Q: An arginine on one helix of the target meets a phenylalanine on the binder. Which proteins are these?

A: The target is a kinase from Luedemannella helvata, and its partner is a 75-residue minibinder. Every structure and binding effect here comes from calculation, not experiment.

Q: These are the starting sequences.

Target: MTAELLKLDDRFVLYQRLKVGAGRSAGYRLVSPERFRELEEAGEILYRNERYGNVYGIDRQTLDALTVAGCIPVVHIGQAAGLAAMDGFPARWLRVLLWCERVTTERRSAARGDGDTAMRLAVWEETKQDLDLHPDILFDVKIQTDQVAAIDAAQTIHHAAAGATSGDFKFGTKG

Binder: NDEGILTDPDEAREFVAYLLAELKRVAEGGPLSPEVRKLMAEFILDLMAAFDAGKINKKKFREALEKIKEARRRQ

This is the structural model for those sequences.
């Protein structure tokens, strides 16, 4: 879905989260623990979370710079707390829920051949529980990805974003 | 390394702040063409990746900034 959205409108740019550690990690910006602490102390970390023994962060500076350049940052967020933290950044966010059934997640994980189906299902369960605990979250767009082709989902998001002043969206799995 | 790669964290932070302020000034002149926006987005992502890694090449990014300014003037 994200790749299709970026093809539809080149204003959309995938925001890459910070990851504390060494070496290159696909889709993340690696930082040293010391560097991350410096950013936190400077007030540059909008949201911090920990998962799978790793620390992740969303920084204000990169989001601000992309916005100044006329881009629409796409931020993938898997926790309700992260979505709430985005209100601390002065932008009008388009909140998008992407969800599928548990059985679909299982099939998609198996089709990838990654050998991590149990972990992905645990993440699905955690996300469902998180959403159930936060019924106050209002999504602007909800898309059931097991019923909608990726291009059609991207077109829906693109249309919703064109109707808003500026935006960003959340990406998650429905329980 | 003194071949234009910043090794001092404070110096790198100041350089990033300078470059981002320059991009902001470029953007303040009105709507950006798709070409200029793409150049700016690529610049930002490359700069932040280099900053995170502690490997900012000053010459590379000064030259990239000048190309963005030139593209902006031509639009």
């Amino acid at each position: 879905m994200t790749a299709e959205l970026l093809k539809l409108d080149d204003r959309f740019v995938l925001y890459q989260r910070l990851k504390v550690g060494a070496g290159r990690s696909a889709g993340y910006r690696l930082v040293s623990p010391e560097r991350f602490r410096e950013l936190e102390e400077a007030g540059e970390i909008l949201y911090r979370n920990e998962r799978y023994g790793n620390v992740y962060g969303i920084d204000r500076q990169t989001l601000d710079a992309l916005t100044v350049a006329g881009c629409i940052p796409v931020v993938h967020i898997g926790q309700a707390a992260g979505l709430a933290a985005m209100d601390g950044f002065p932008a009008r966010w388009l909140r998008v829920l992407l969800w599928c059934e548990r059985v679909t997640t299982e099939r998609r994980s198996a089709a990838r051949g990654d050998g991590d189906t149990a972990m992905r299902l645990a993440v699905w369960e955690e996300t469902k529980q998180d959403l159930d605990l936060h019924p106050d979250i209002l999504f602007d767009v909800k898309i059931q990805t097991d019923q909608v082709a990726a291009i059609d989902a991207a077109q829906t998001i693109h249309h919703a974003a064109a109707g808003a002043t500026s935006g960003d969206f959340k990406f998650g799995t429905k329980g | 390394n003194d071949e234009g790669i910043l090794t001092d964290p404070d110096e790198a932070r100041e350089f990033v702040a300078y470059l981002l302020a320059e991009l902001k000034r470029v953007a303040e002149g009105g709507p950006l063409s798709p070409e200029v926006r793409k150049l700016m987005a690529e610049f930002i992502l490359d700069l932040m990746a280099a900053f995170d890694a502690g490997k900012i090449n000053k010459k590379k990014f000064r030259e990239a900034l000048e190309k963005i300014k030139e593209a902006r003037r031509r639009q």

How do they meet?

A: Binder helices 1 and 2 lie against the target helix running from Gln61 to Ala69. Helix 2 also reaches the target's Asp10, Arg29 and that arginine, Arg35. Each variant is built on, and compared with, the best design so far.

Q: What do L45F and D52W do? In helix 2, Leu45 grazes the target's Val13 and Leu66, while Asp52 salt-bridges its Arg29 and touches Val31.

A: Predicted binding is greatly reduced. Phe45 packs widely and Trp52 meets the target's Arg35, but the salt bridge and several helix 1 contacts go. The bulky rings may unseat the binder.

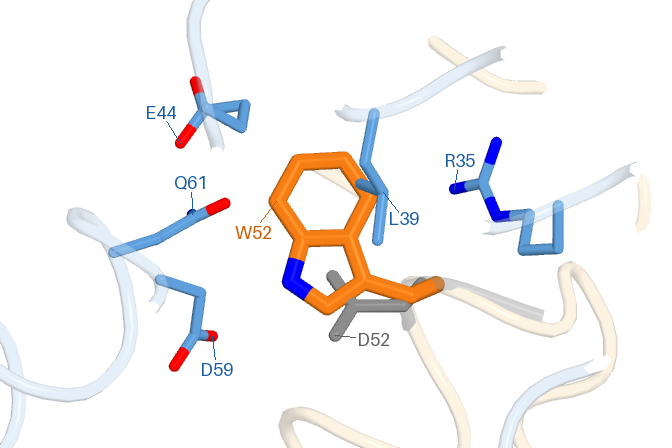
D52W near Arg35, Leu39 and Gln61, with the old binder superimposed; old side chains are gray, new ones orange and target residues blue. Throughout, dashed lines are the polar contacts of just the one model drawn; only those that persist from model to model count as bonds in the text.

Q: And V16I with L20F, in helix 1? Val16 brushes the target's Gln61, and Leu20 rests on Gln61 and Ala65.

A: The calculation strongly disfavors them. Both keep their partners, but binder Ala27 leaves the target's Val68, perhaps because added bulk lifts the helix.

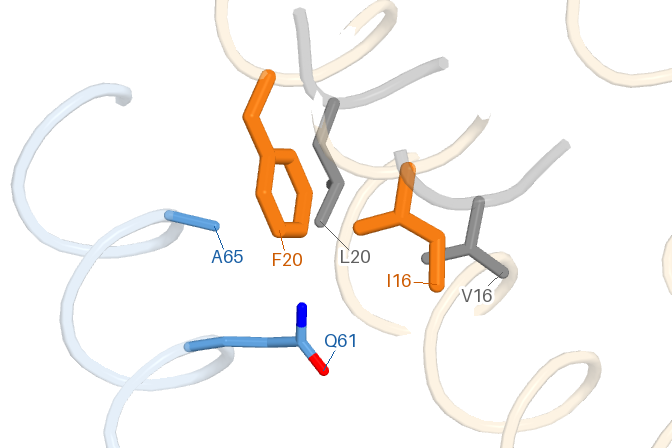
L20F and V16I beside Gln61 and Ala65.

Q: What about I44L, where helix 2 sits on the target's Ala65 and Leu66?

A: Predicted binding is sharply reduced, and no reliable pose emerges. Leucine is equally large but branches differently, so shape probably matters here.

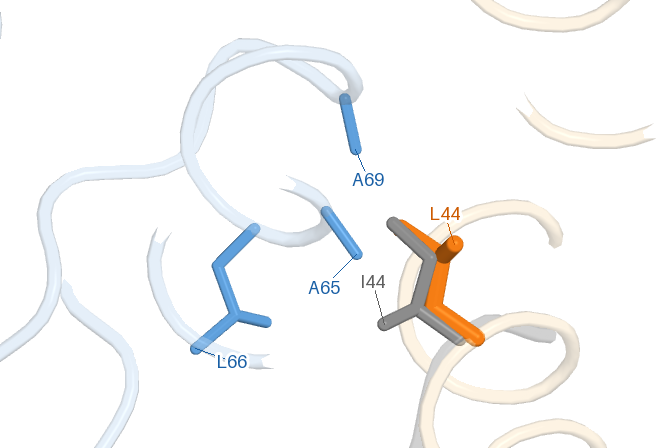
I44L with Ala65, Leu66 and Ala69.

Q: Take L19I and L20M. Leu19 has no regular partner, unlike its neighbor on the target's Gln61 and Ala65.

A: This pair is heavily disfavored by the calculation. Ile19 stays out of contact, Met20 keeps only Ala65, and binder Ala27 loses Val68. Methionine may fit less snugly, though either change could be responsible.

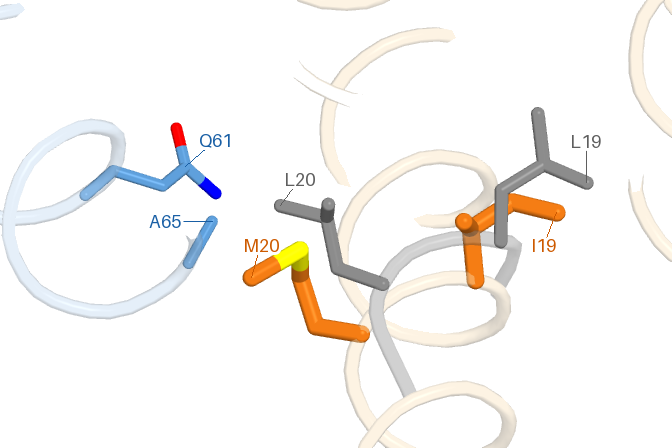
L20M and L19I near Gln61 and Ala65.

Q: How about A41R and F51Y, in helix 2? Ala41 hardly reaches the target's Leu66 and Cys71, and Phe51 leans on its Arg35.

A: Predicted binding is improved, and both changes are kept. Arg41 hydrogen-bonds to the target's Asp10 backbone and packs against Val13 and Cys71. Tyr51 adds a hydrogen bond to Arg35. Both plausibly help by combining packing with a polar contact, but their shares cannot be separated.

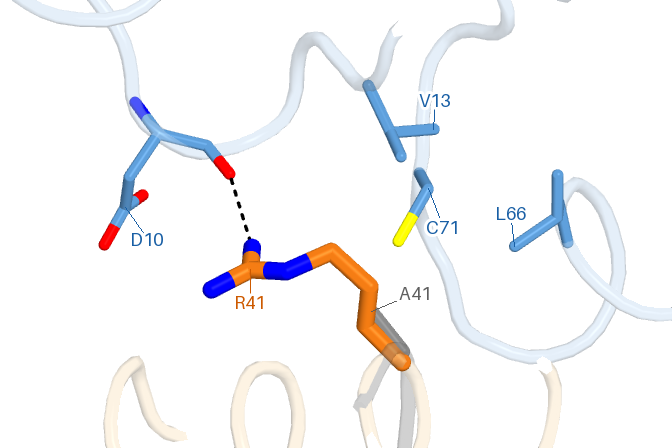
A41R among Asp10, Val13, Leu66 and Cys71.

Q: What of L23W with R37E? Leu23, in helix 1, skims the target's Val68. Arg37, in helix 2, salt-bridges Asp10 and lies against Arg11, Gly70 and Cys71.

A: The calculation strongly disfavors the variant and cannot place it reliably. Glutamate could repel Asp10, and tryptophan could crowd the interface.

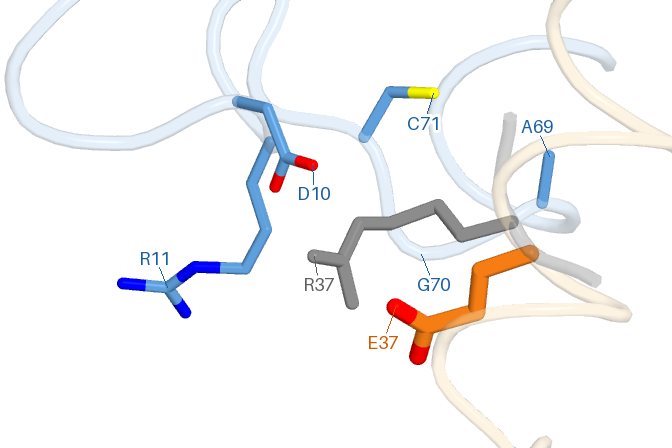
R37E with Asp10, Arg11, Gly70 and Cys71.

Q: Suppose R37L replaces that salt-bridging arginine, alongside V16I near the target's Gln61?

A: Predicted binding is much reduced. Ile16 still only brushes Gln61, while Leu37 keeps just the target's Arg11. Losing both charge and reach is a likely cause.

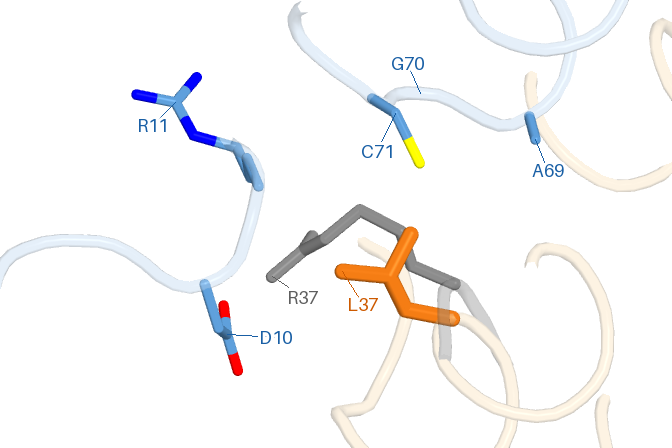
R37L with Asp10, Arg11, Gly70 and Cys71.

Q: What about L20K and L32S? Leu20 covers the target's Gln61 and Ala65, and Leu32, in the loop between the helices, touches Ala69.

A: They are strongly disfavored by the calculation, with no dependable pose. Two polar replacements probably strip away needed hydrophobic packing.

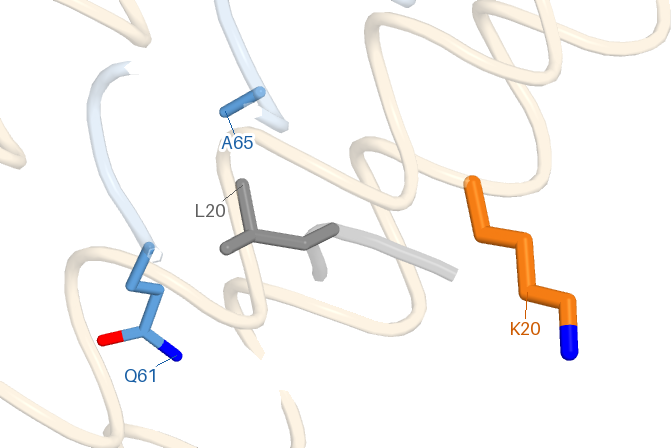
L20K near Gln61 and Ala65, placed on the earlier design's pose.

Q: And G54S? This glycine, in the loop after helix 2, has no steady partner.

A: The calculation favors it, so it joins the best design so far. Ser54 hydrogen-bonds to the target's Arg35, apparently adding a contact with little extra bulk.

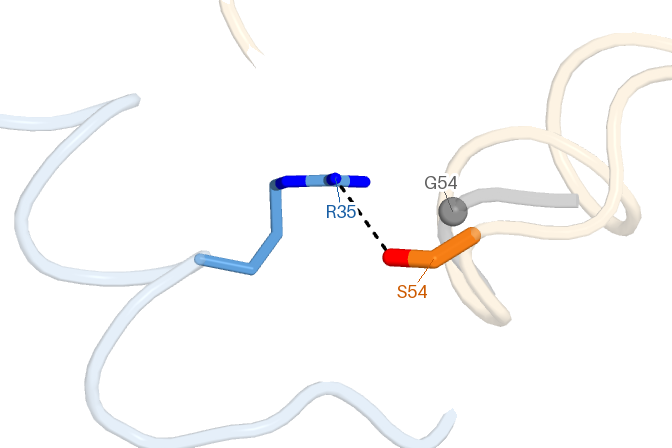
G54S beside Arg35.

Q: Take K38Y and Y51L, in helix 2. Lys38 makes no lasting contact, while Tyr51 packs on the target's Arg35 and has a backbone hydrogen bond with it.

A: Predicted binding is greatly reduced. Tyr38 finds no partner, Leu51 packs without the hydrogen bond, and distant contacts with the target's Val68 and Ala69 loosen. A flat ring may suit arginine's flat tip better.

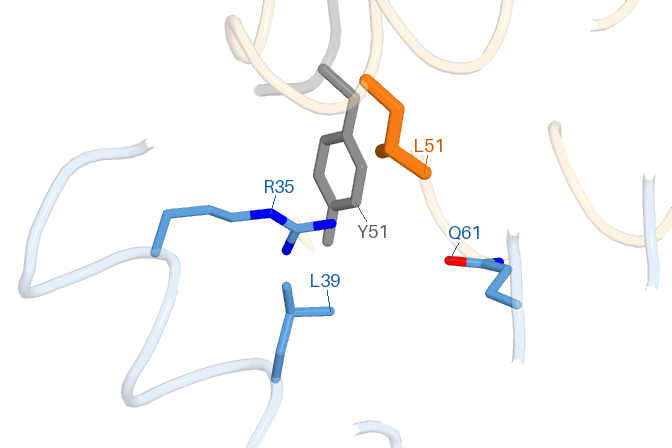
Y51L with Arg35, Leu39 and Gln61.

Q: What does A12Q do, at a helix 1 position without a regular contact?

A: Predicted binding is essentially unchanged, so Ala12 stays. Gln12 hydrogen-bonds to the target's Arg35, but that residue already has partners and may gain little from another.

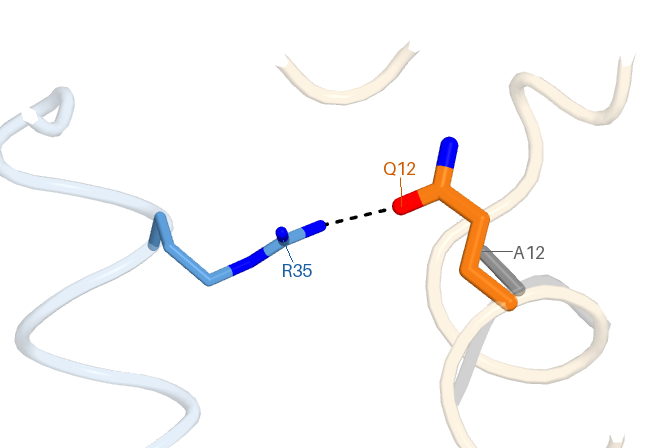
A12Q beside Arg35.

Q: And L32P, replacing the loop leucine on the target's Ala69?

A: The calculation shows no real preference, and leucine remains. Pro32 scarcely reaches Ala69, suggesting this contact is minor or that a stiffer loop compensates.

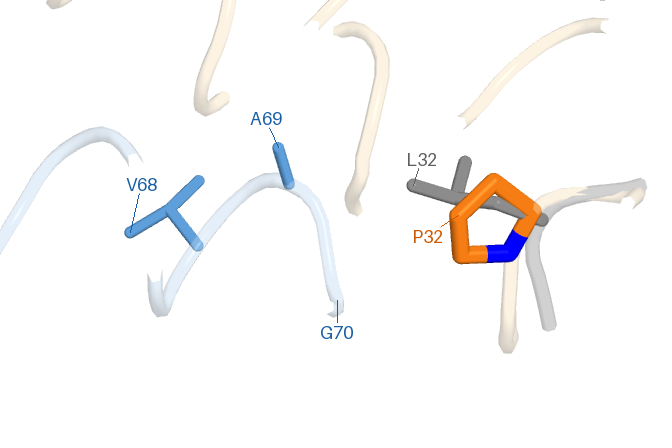
L32P near Val68, Ala69 and Gly70.

Q: What about L20I and M40L? Leu20 meets the target's Gln61 and Ala65, and Met40, in helix 2, meets Ala69.

A: Predicted binding is markedly reduced. Both keep those partners, yet binder Ala27, Leu32 and Arg37 lose contacts around the target's Val68 to Gly70. Altered branching may shift how the helices sit.

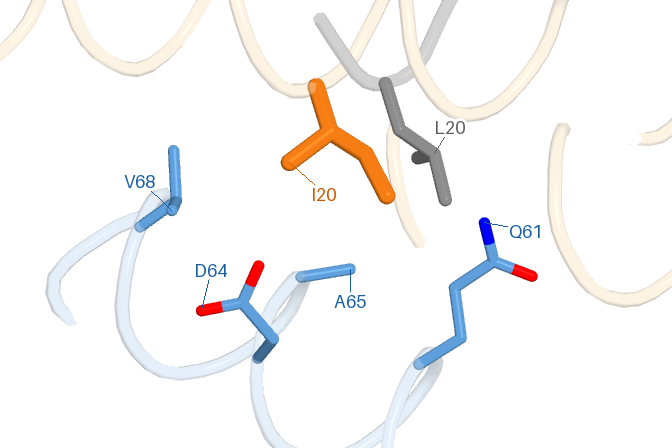
L20I with Gln61, Asp64, Ala65 and Val68.

Q: How does V16G fare, given that Val16 only grazes the target's Gln61?

A: The calculation strongly disfavors it. Gly16 has no steady contact, and binder Leu32 and Arg37 lose packing farther away. Glycine may weaken helix 1 or its support of helix 2.

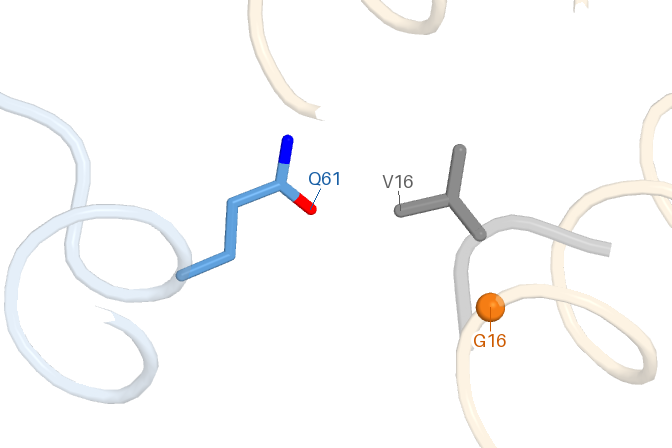
V16G near Gln61.

Q: And R41G with D52E? Arg41 holds the target's Asp10 backbone, Val13 and Cys71, and Asp52 pairs with its Arg29.

A: Predicted binding is reduced by a wide margin. Gly41 loses the hydrogen bond and most packing. Glu52 switches its salt bridge to the target's Arg35 and touches Leu18. Either the missing arginine or the longer acid could explain it.

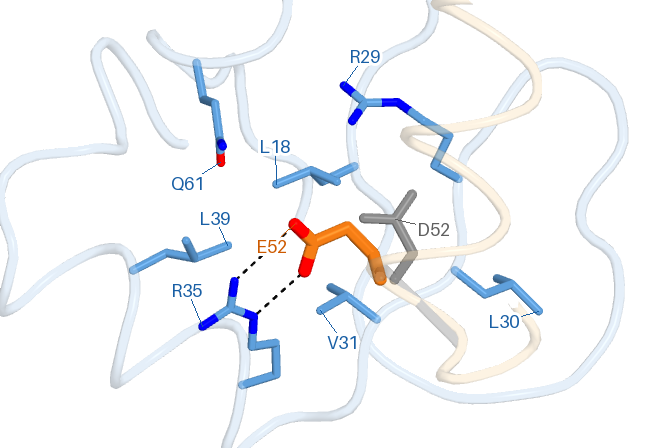
D52E with Leu18, Arg29, Val31 and Arg35.

Q: What happens with I44E, at the isoleucine on the target's Ala65 and Leu66?

A: It is disfavored by the calculation. The binder's Glu44 keeps both partners and adds Ala69, but a charge likely sits poorly on this hydrophobic patch.

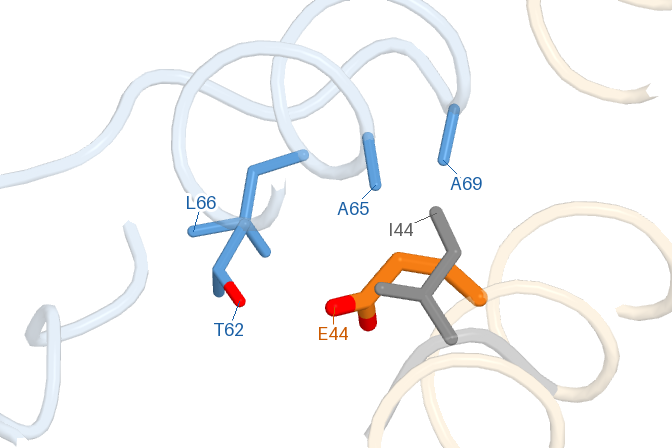
I44E with Thr62, Ala65, Leu66 and Ala69.

Q: Consider K24A and R37N. Lys24, in helix 1, lies on the target's Val68, and Arg37 bridges to Asp10.

A: Predicted binding is severely reduced. The binder shifts, Ala24 hardly reaches Val68, and Asn37 has no stable partner. Both side chains are probably too short to hold that end down.

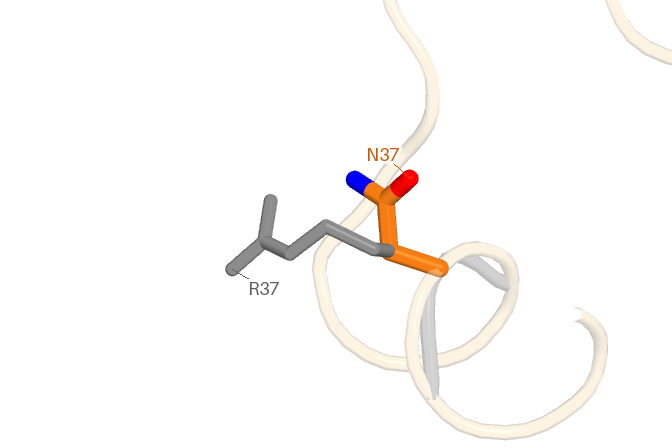
R37N, with the old binder superimposed on the new pose.

Q: What about M40L with D52E, changing the contacts to the target's Ala69 and Arg29?

A: The calculation strongly disfavors them and settles on no trustworthy pose. Both changes preserve chemical character, so geometry may be at fault, though neither is tested alone.

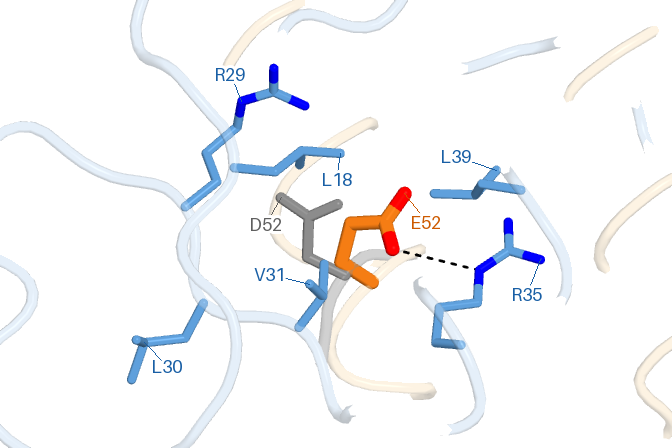
D52E with Leu18, Arg29, Val31 and Arg35.

Q: Which design is best overall?

A: The one carrying A41R, F51Y and G54S. Its predicted binding is greatly improved over the start, and its interface is modelled with confidence.

Final binder: NDEGILTDPDEAREFVAYLLAELKRVAEGGPLSPEVRKLMREFILDLMAAYDASKINKKKFREALEKIKEARRRQ

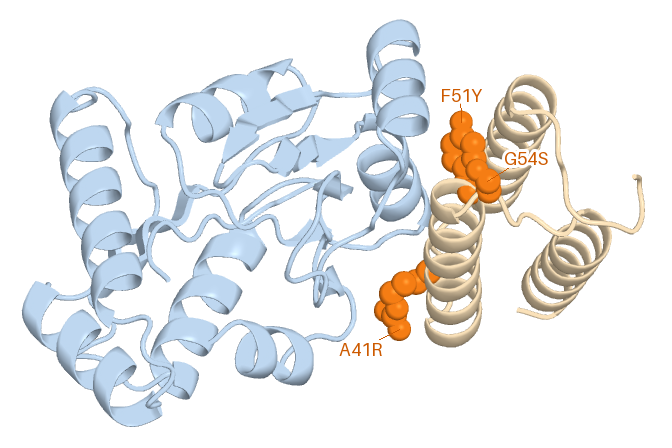
The final complex, with the target pale blue, the binder pale orange and changed side chains as orange spheres.

Q: What does this target want from a binder?

A: The predictions favor a closely fitted hydrophobic center, with binder Leu20, Met40, Ile44 and Met48 on the target helix from Gln61 to Ala69, Lys24 and Ala27 on its Val68, and Val16 retained nearby. At one end they favor long, positive Arg37 and Arg41 reaching the target's Asp10. At the other they favor a short acid, Asp52, for the target's Arg29, with aromatic Tyr51 and small, polar Ser54 for its Arg35.

They disfavor glycine at binder position 16 and a charge or different branching at 44. Variants replacing Leu20, Arg37 or Asp52 also fare poorly, though always with a second change. The predicted gains come from adding polar contacts at the edges while leaving the center intact.